Nanobody design against an EthD domain-containing protein

The target is an EthD domain-containing protein from Actinomycetes: MSYQISVCYGTPDDPAAFDEYYRTTHVPLAAKVPGLAGLSWGKCRSLDGSEPQFYAVAQLRFATEADLQQALASPEMKAAGKDVRNFATGGASMFVQQLESPLS

The starting binder is this nanobody, numbered sequentially along its chain: QVQLQESGGGLVQAGGSLRLSCAASGHTSHIEAMGWFRQAPGKEREFVGAIRWSGGSTSYADSVKDRFTISRDNAKNTVYLEMNNLKPEDTAVYYCAATDSFYSAYYLAKQYDYWGQGTQVTVSS

Co-folded model of the target and the binder:
């Protein structure tokens, strides 16, 4: 089984500034989190063309619960979390999943 | 820089109630969450509960769930811990803590940078 932290960002005041800052500053900070099995993010689009519920979503993946817990306790996670106020003007929400993989 | 000061501790009989306060001062605009921890003599510091600064969502340790309530004063930088149906095992020094990190797992003491000096709660049987 694997574990994932998802971070959902609301529409920022300045989408272009969000995109640049996130890519060039925030992602490098998040990449320092120990035990990552994967890190991905992307801007959202609704299937019907309307404004999506979230502007962007990021995923931090971990192979084990122990890796997840080490990451959550890490100074690197704390540092990345302190950076959120520098770009997430539309807010953010965060949650954890234990992933089920029925096709594997 | 955030300074935290607990108050409201004291002696109470089992089954009683007590309300702790934690006043935050300094650079409080960056606070993301505040938490309560406690430490009994000879034991490790343990999580009691936390409140997210914006939105006010709360979480609690299983041992105090349904007996303790965390709330926040909308107009002030003050968080409360309302303790009901107190038991002798709730006897401890209670600490208030604050973090300015969004990604913190709020049950982990390591994720808090700012700590109060603590207030003693003693529950007699």
């Amino acid at each position: 089984m694997s574990y994932q932290i998802s971070v959902c960002y609301g529409t920022p005041d300045d989408p272009a500034a969000f995109d640049e800052y996130y890519r060039t500053t925030h992602v490098p900070l998040a990449a320092k989190v120990p035990g990552l099995a994967g890190l991905s993010w992307g801007k959202c689009r609704s299937l019907d063309g309307s404004e999506p519920q979230f502007y962007a979503v990021a995923q931090l993946r971990f192979a084990t619960e122990a890796d997840l817990q080490q990451a959550l306790a890490s100074p690197e996670m704390k540092a990345a979390g302190k950076d959120v106020r520098n770009f997430a003007t539309g807010g953010a929400s965060m949650f954890v999943q234990q992933l089920e993989s029925p096709l594997s | 820089q955030v300074q935290l000061q607990e108050s409201g501790g004291g002696l109470v009989q089992a089954g009683g109630s007590l309300r702790l306060s934690c006043a935050a001062s300094g650079h409080t605009s960056h606070i993301e969450a505040m938490g309560w921890f406690r430490q009994a003599p000879g034991k490790e510091r343990e999580f009691v509960g936390a409140i997210r600064w914006s939105g006010g969502s709360t979480s609690y340790a299983d041992s105090v769930k349904d007996r303790f309530t965390i709330s926040r004063d909308n107009a002030k930088n003050t968080v409360y811990l309302e303790m009901n149906n107190l038991k002798p095992e709730d006897t401890a020094v209670y600490y208030c803590a604050a973090t300015d990190s969004f990604y913190s797992a709020y049950y982990l003491a390591k994720q808090y940078d700012y700590w109060g000096q603590g207030t003693q709660v003693t529950v007699s049987s």

All structures here are computer models, and every effect on binding is predicted from them rather than measured.

1. What does Asp100Glu/Lys110Glu, in the binder's CDR3 loop, do to the starting design? The modelled interaction gets stronger, and this variant becomes the parent, the design on which further changes are made. Glu100 keeps a backbone hydrogen bond to target Arg85 but gives up the aspartate's salt bridges to Lys82 and Arg85. Position 110 still bonds through its backbone to target Lys78. The contacts do not explain the gain, though a more negative loop may suit this positively charged helix.

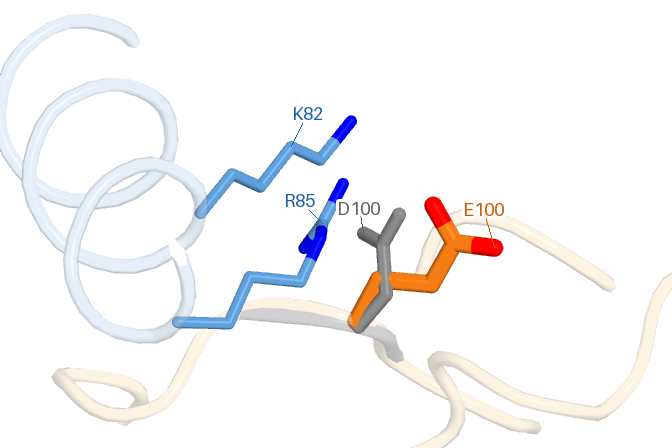
Asp100Glu beside target Lys82 and Arg85, with the old side chain gray, the new one orange and target residues blue. Only one of the repeated predictions is pictured each time, with dashes for its possible hydrogen bonds; the text goes by what most predictions agree on, which may be fewer bonds.

2. How does Tyr103Asn/Asp113Ala fare? It brings a large predicted loss. In the parent, Tyr103 lies against target Val7, His26, Met77, Ala80, Gly81, Val84 and Met94 and hydrogen-bonds to Tyr9 and His26, while Asp113 forms salt bridges with target Lys78 and Lys82. The variant cannot be placed reliably, and losing the ring, the charge or both could be responsible.

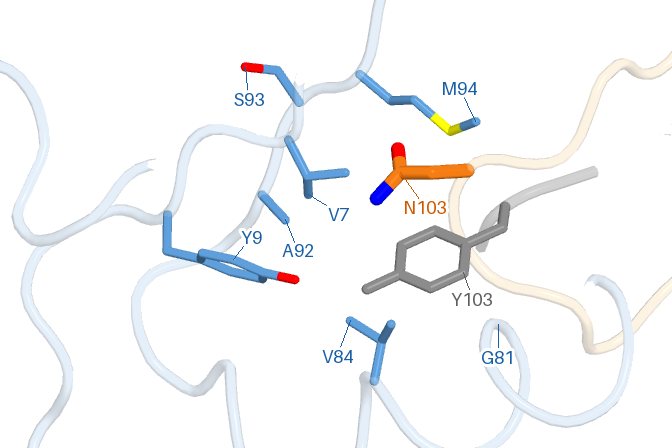
Tyr103Asn laid onto the parent's pose, near target Val7, Tyr9, Val84 and Met94.

3. What follows from Ser101Asp alone? It is predicted to be very damaging. Binder Ser101 sits against target Lys78 and Gly81 and donates a hydrogen bond to the Lys78 backbone. The variant's position is uncertain, but aspartate is larger and cannot donate that bond, so it probably fits poorly despite the lysines nearby.

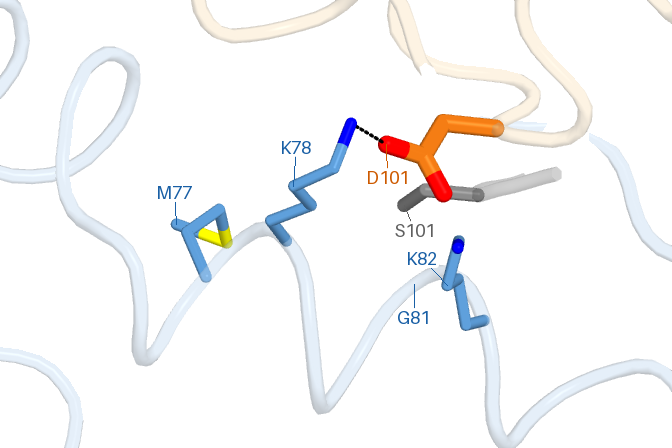
Ser101Asp with target Met77, Lys78, Gly81 and Lys82.

4. Where does Tyr106Leu rank? It comes out about level, and the parent is kept. Neither side chain makes a lasting contact with the target, which is consistent with the lack of effect.

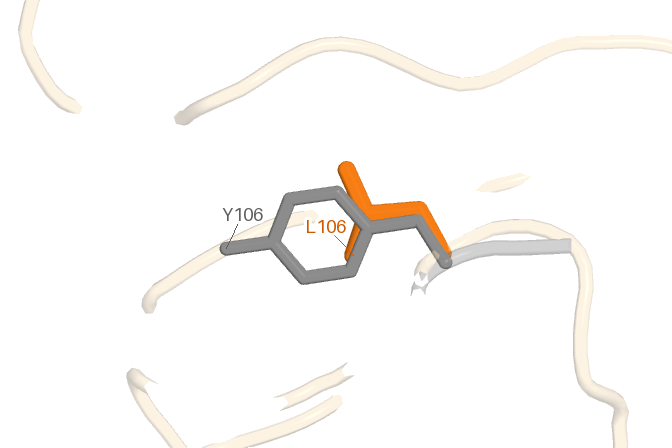
Tyr106Leu, with no target residue close enough to draw.

5. What is the effect of Ser101Thr/Phe102Tyr? The modelled interaction gets much weaker. Thr101 still touches target Lys78 and Gly81 but loses the hydrogen bond to the Lys78 backbone. Tyr102 keeps the main-chain bond with target Gly81 and adds a bond to the Ala92 backbone, yet loses contact with Ser93. Either enlargement may crowd a close fit; this trial cannot separate them.

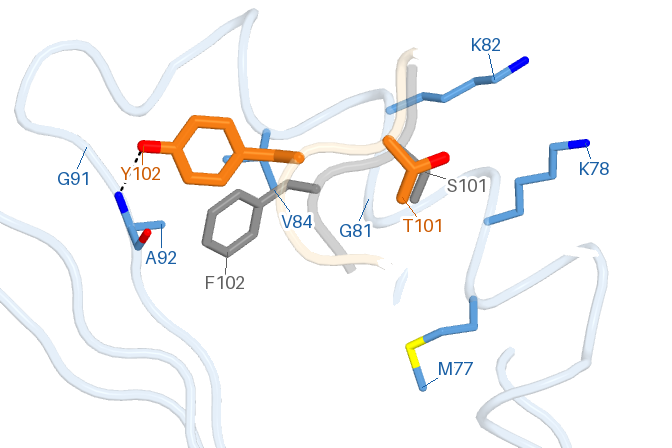
Ser101Thr/Phe102Tyr near target Lys78, Gly81, Val84 and Ala92.

6. How does Tyr103Asp/Tyr107His compare with the parent? It ranks lower. Asp103 touches only target Met94, bonding to its backbone, and abandons the rest of the tyrosine's pocket. His107 loses a glancing contact with target Gln69 and Leu72. A short, charged side chain probably suits the largely nonpolar pocket poorly, although the change at 107 may contribute.

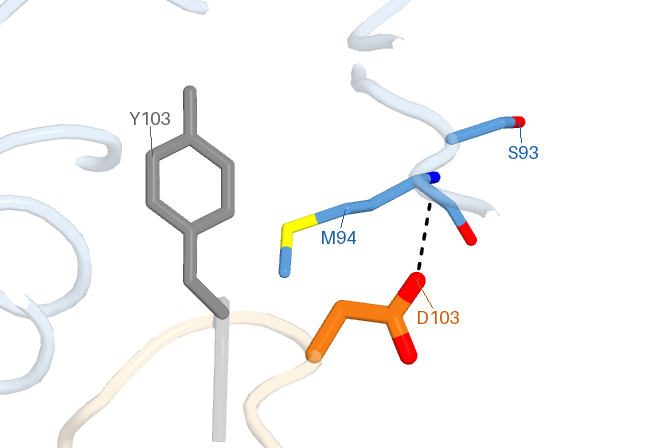
Tyr103Asp near target Ser93 and Met94, with the parent laid onto the new pose.

7. What happens with Glu100Asp/Tyr112Val? The result is a predicted loss. Asp100 regains a salt bridge to target Lys82, and Val112 only grazes target Lys78, as the tyrosine does. Elsewhere, binder Phe102 gains contact with target Gly81, while binder Leu108 leaves target Leu72. The cause is unclear, but an added salt bridge does not guarantee a higher rank.

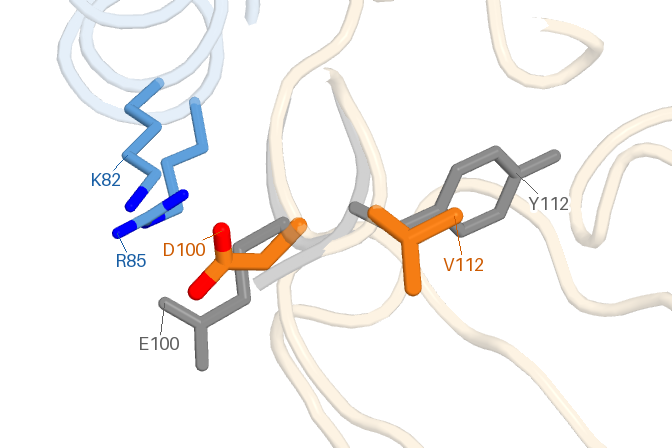
Glu100Asp/Tyr112Val with target Lys82 and Arg85.

8. What does Ser101Arg/Asp113Leu do? The variant ranks far lower and has no dependable placement on the target. Arginine puts bulk and positive charge where serine fits against the target helix, and leucine cannot form salt bridges with target Lys78 and Lys82. Either could account for the loss.

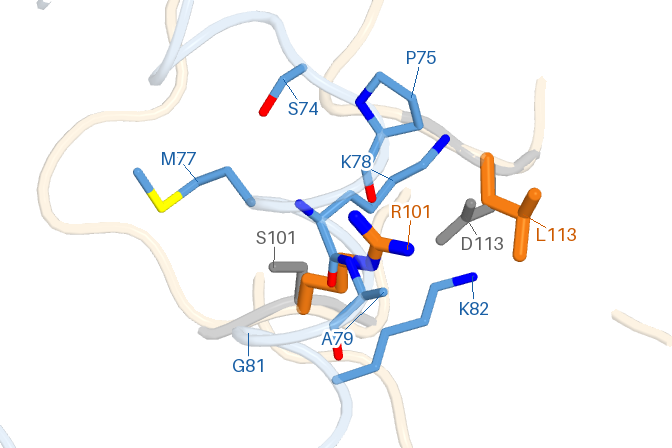
Ser101Arg/Asp113Leu laid onto the parent's pose, near target Met77, Lys78, Gly81 and Lys82.

9. How does the interface respond to Tyr103Lys/Asp113Ala? The modelled interaction becomes far weaker, and no reliable arrangement emerges. Lysine has length but lacks the flat ring and hydroxyl that suit Tyr103's pocket. Both changes also make the loop more positive, which probably works against it beside the target's lysines.

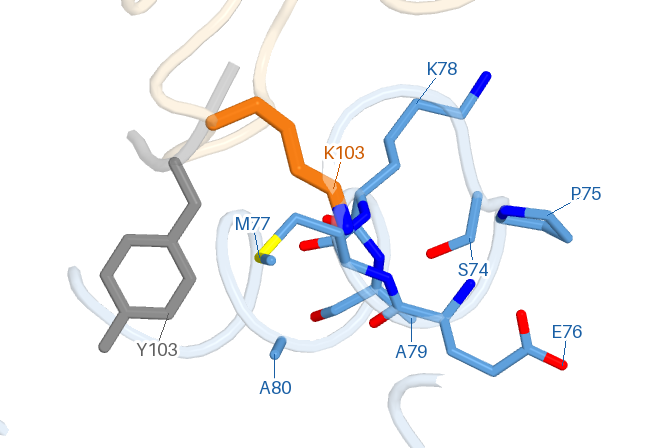
Tyr103Lys laid onto the parent's pose, beside target residues Ser74 to Ala80.

10. What comes of Ser101Thr/Tyr103Gly? The pair is predicted to be severely damaging. Gly103 merely brushes target Met94, leaving the pocket unfilled, and Thr101 again lacks the bond to the target's Lys78 backbone. Binder Gln111 also loses its bonds to the backbone of target Ala73 and Ser74, suggesting that the disturbance spreads along the loop.

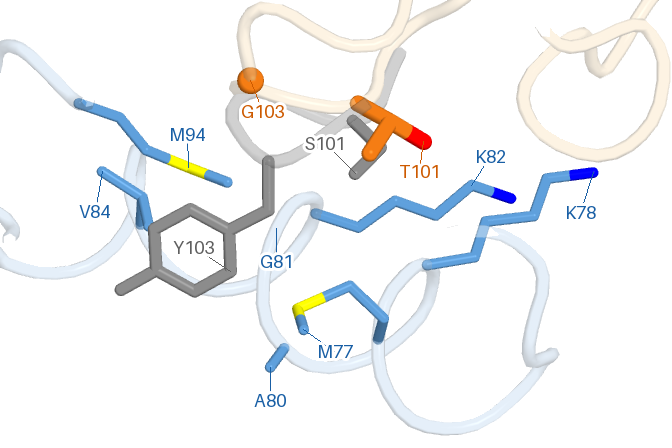
Ser101Thr/Tyr103Gly with target Met77, Lys78, Gly81, Val84 and Met94.

11. How does Ser29Leu/Glu110Asp turn out? The modelled interaction gets weaker. Position 29, in CDR1, has no regular target partner before or after, and Asp110 keeps the backbone bond to target Lys78. However, binder His30 and Glu100 lose their hydrogen bonds to target Arg85, so the cost may be indirect.

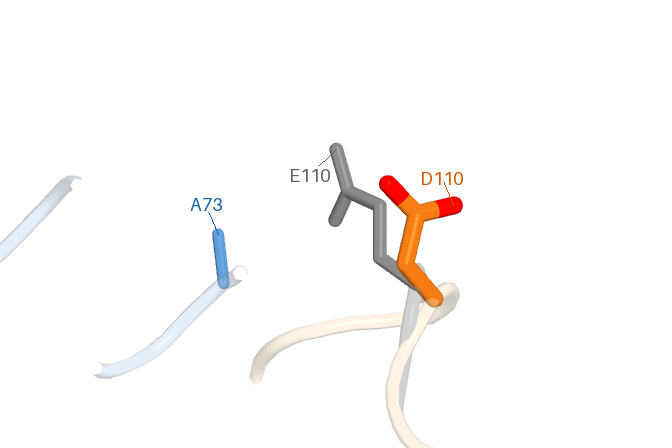
Glu110Asp beside target Ala73.

12. What is predicted for Glu110Leu/Asp113Tyr? A large loss is predicted. Leu110 preserves the backbone bond to target Lys78. Tyr113 rests against target Lys78 and Lys82 and bonds to the Lys78 backbone, but the salt bridges disappear, as do the bonds from binder His30 and Glu100 to target Arg85. The new contacts seem a poor substitute for negative charge here.

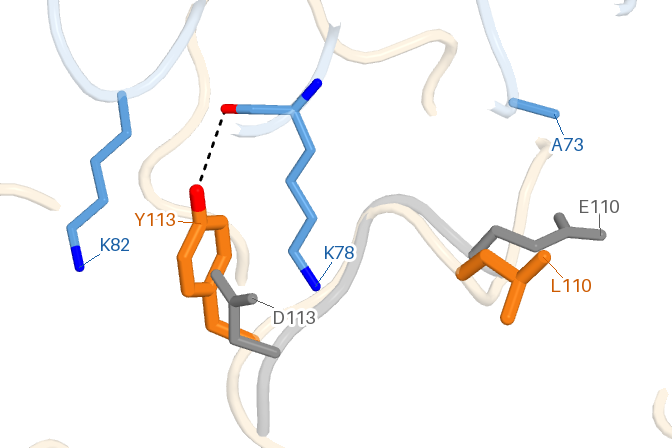
Glu110Leu/Asp113Tyr with target Ala73, Lys78 and Lys82.

13. Where does Tyr103Val/Tyr112Arg stand? It ranks far below the parent, with no trustworthy placement. Valine is nonpolar but too short to replace the ring, and its side chain cannot hydrogen-bond to target Tyr9 or His26. Arg112 may add repulsion, since that binder position just reaches target Lys78.

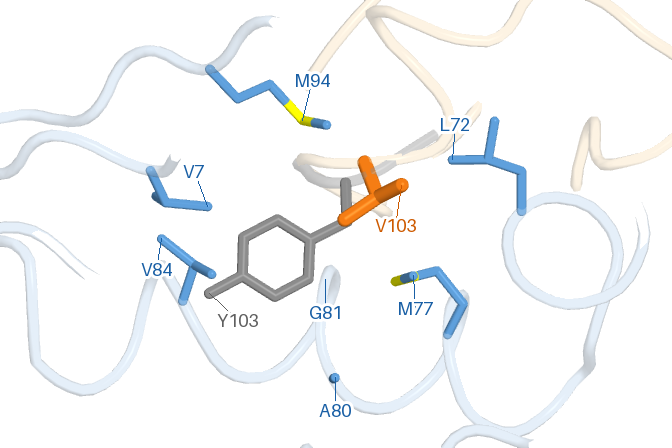
Tyr103Val with target Val7, Met77, Val84 and Met94.

14. What about Ala33Gly, in CDR1? It is predicted to be tolerated, ranking about the same, and is not carried forward. Neither residue engages the target consistently, so the methyl group appears to matter little.

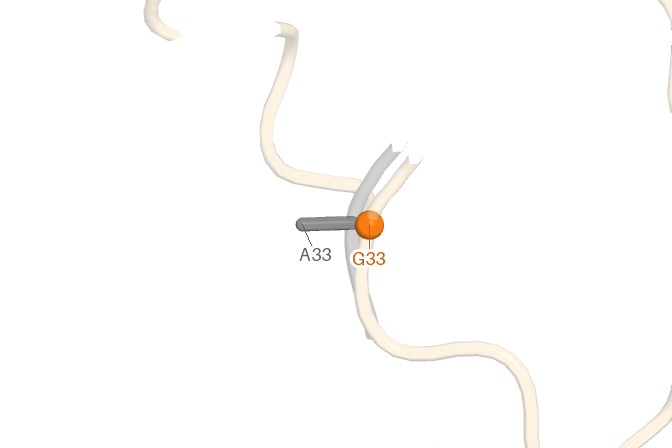
Ala33Gly, with no target residue near enough to show.

15. How does Ser104Ala/Ala109Gln fare? It brings a predicted gain and becomes the new parent. Neither CDR3 position holds a stable target contact before or after, so contacts offer no explanation. An effect on loop shape is possible, but neither change can be credited alone.

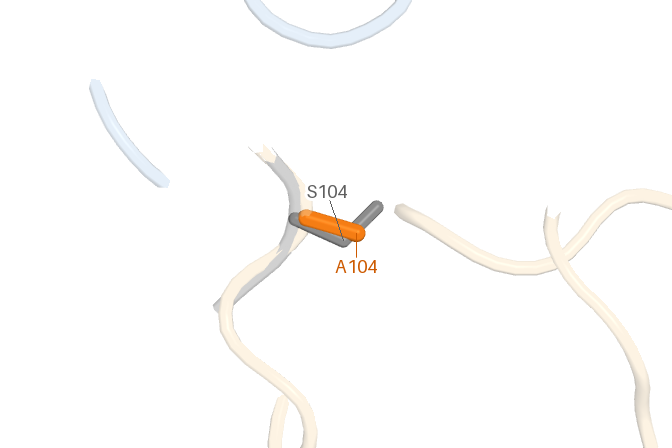
Ser104Ala, with no target residue within drawing distance.

16. What does Phe102Leu/Gln111Trp do to this parent? The modelled interaction weakens sharply. Leu102 keeps the main-chain bond with target Gly81 and contact with Val84, but no longer reaches Ala92 or Ser93. Trp111 still leans on target Lys78 but loses glutamine's hydrogen bonds to the backbone of Leu72, Ala73 and Ser74. Both the ring's reach and the amide's bonding plausibly matter.

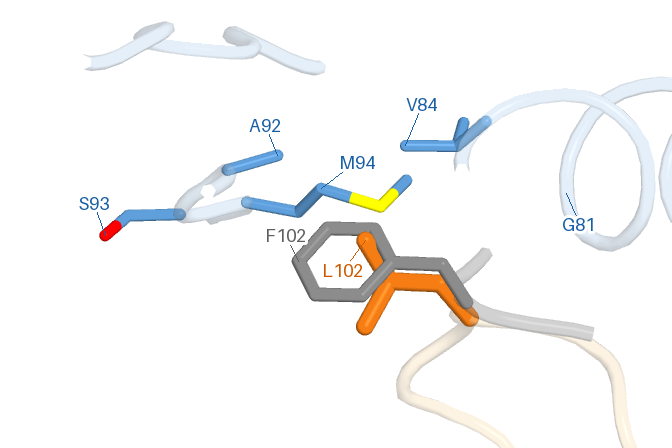
Phe102Leu with target Gly81, Val84, Ala92, Ser93 and Met94.

17. What results from Glu100Asp/Phe102Leu? The variant ranks much lower. Asp100 forms salt bridges with target Lys82 and Arg85, which Glu100 only skims in this parent, while Leu102 loses contact with target Ser93. Both trials containing Leu102 fare badly, suggesting a preference for phenylalanine, though neither isolates it.

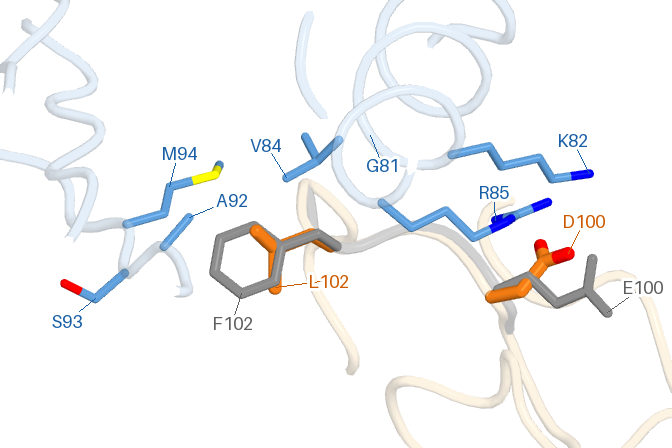
Glu100Asp/Phe102Leu near target Lys82, Val84, Arg85 and Ser93.

18. What does Tyr106Leu do in the current parent? It is predicted to be advantageous and is carried forward. Position 106 still has no persistent target contact with either side chain. The same change is neutral in trial 4, so its benefit may depend on binder Ala104 and Gln109, perhaps through the loop's conformation.

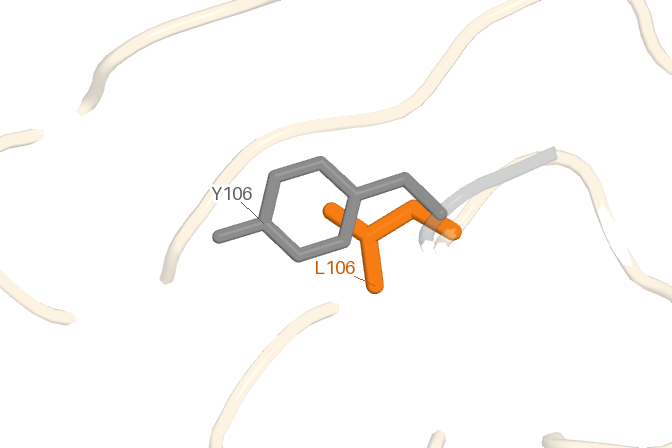
Tyr106Leu, with no target residue close enough to appear.

19. How does Glu100Asp/Tyr103Ile compare? The predicted loss is large. Ile103 still touches target Met77, Gly81, Val84 and Met94, but loses Val7, Ala80 and the hydrogen bonds to Tyr9 and His26. Asp100 adds salt bridges to target Lys82 and Arg85. Nonpolar bulk alone seems insufficient at 103, although Asp100 may share the blame.

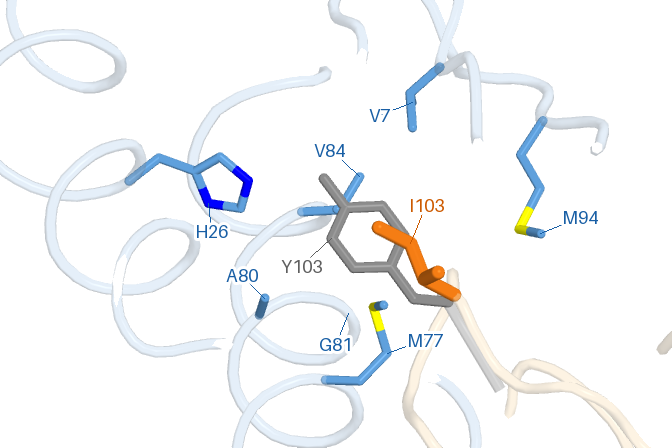
Tyr103Ile with target Val7, His26, Met77, Val84 and Met94.

The best design comes from trial 18, carries Asp100Glu/Ser104Ala/Tyr106Leu/Ala109Gln/Lys110Glu, and ranks far above the start with a confidently modelled interface: QVQLQESGGGLVQAGGSLRLSCAASGHTSHIEAMGWFRQAPGKEREFVGAIRWSGGSTSYADSVKDRFTISRDNAKNTVYLEMNNLKPEDTAVYYCAATESFYAALYLQEQYDYWGQGTQVTVSS

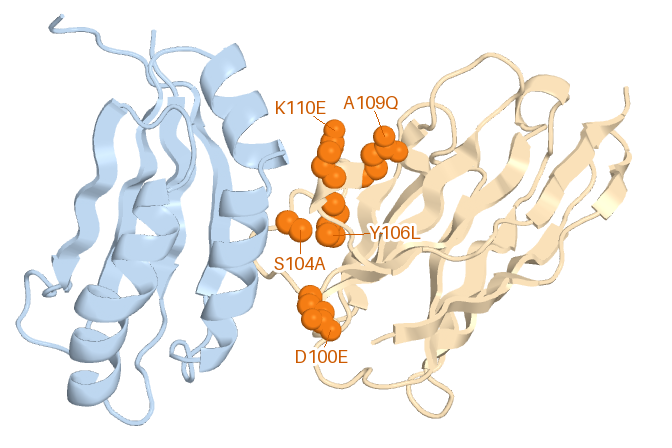
The final complex, with the target pale blue, the binder pale orange and side chains that differ from the start as orange spheres.

The predictions favor a binder whose CDR3 keeps Ser101, Phe102 and Tyr103. Position 101 suits a small hydrogen-bond donor against the target helix, and 102 a plain aromatic ring spanning target Val84, Ala92 and Ser93. Position 103 suits a ring that fills the nonpolar pocket and offers a hydroxyl to target Tyr9 and His26. Around this core, binder Gln111 bonds to the target backbone, Asp113 pairs with target Lys78 and Lys82, Leu108 covers target Leu72 and Ala73, and His30 meets target Arg85. Of these positions, only 101 is changed alone, and 30 and 108 are never varied.

The predictions also favor glutamates at binder positions 100 and 110, and the combination of Ala104, Leu106 and Gln109 away from direct contact. They disfavor enlarging Ser101, replacing the ring at 102 or 103, stripping negative charge from the loop, and sacrificing the core's fit for extra salt bridges.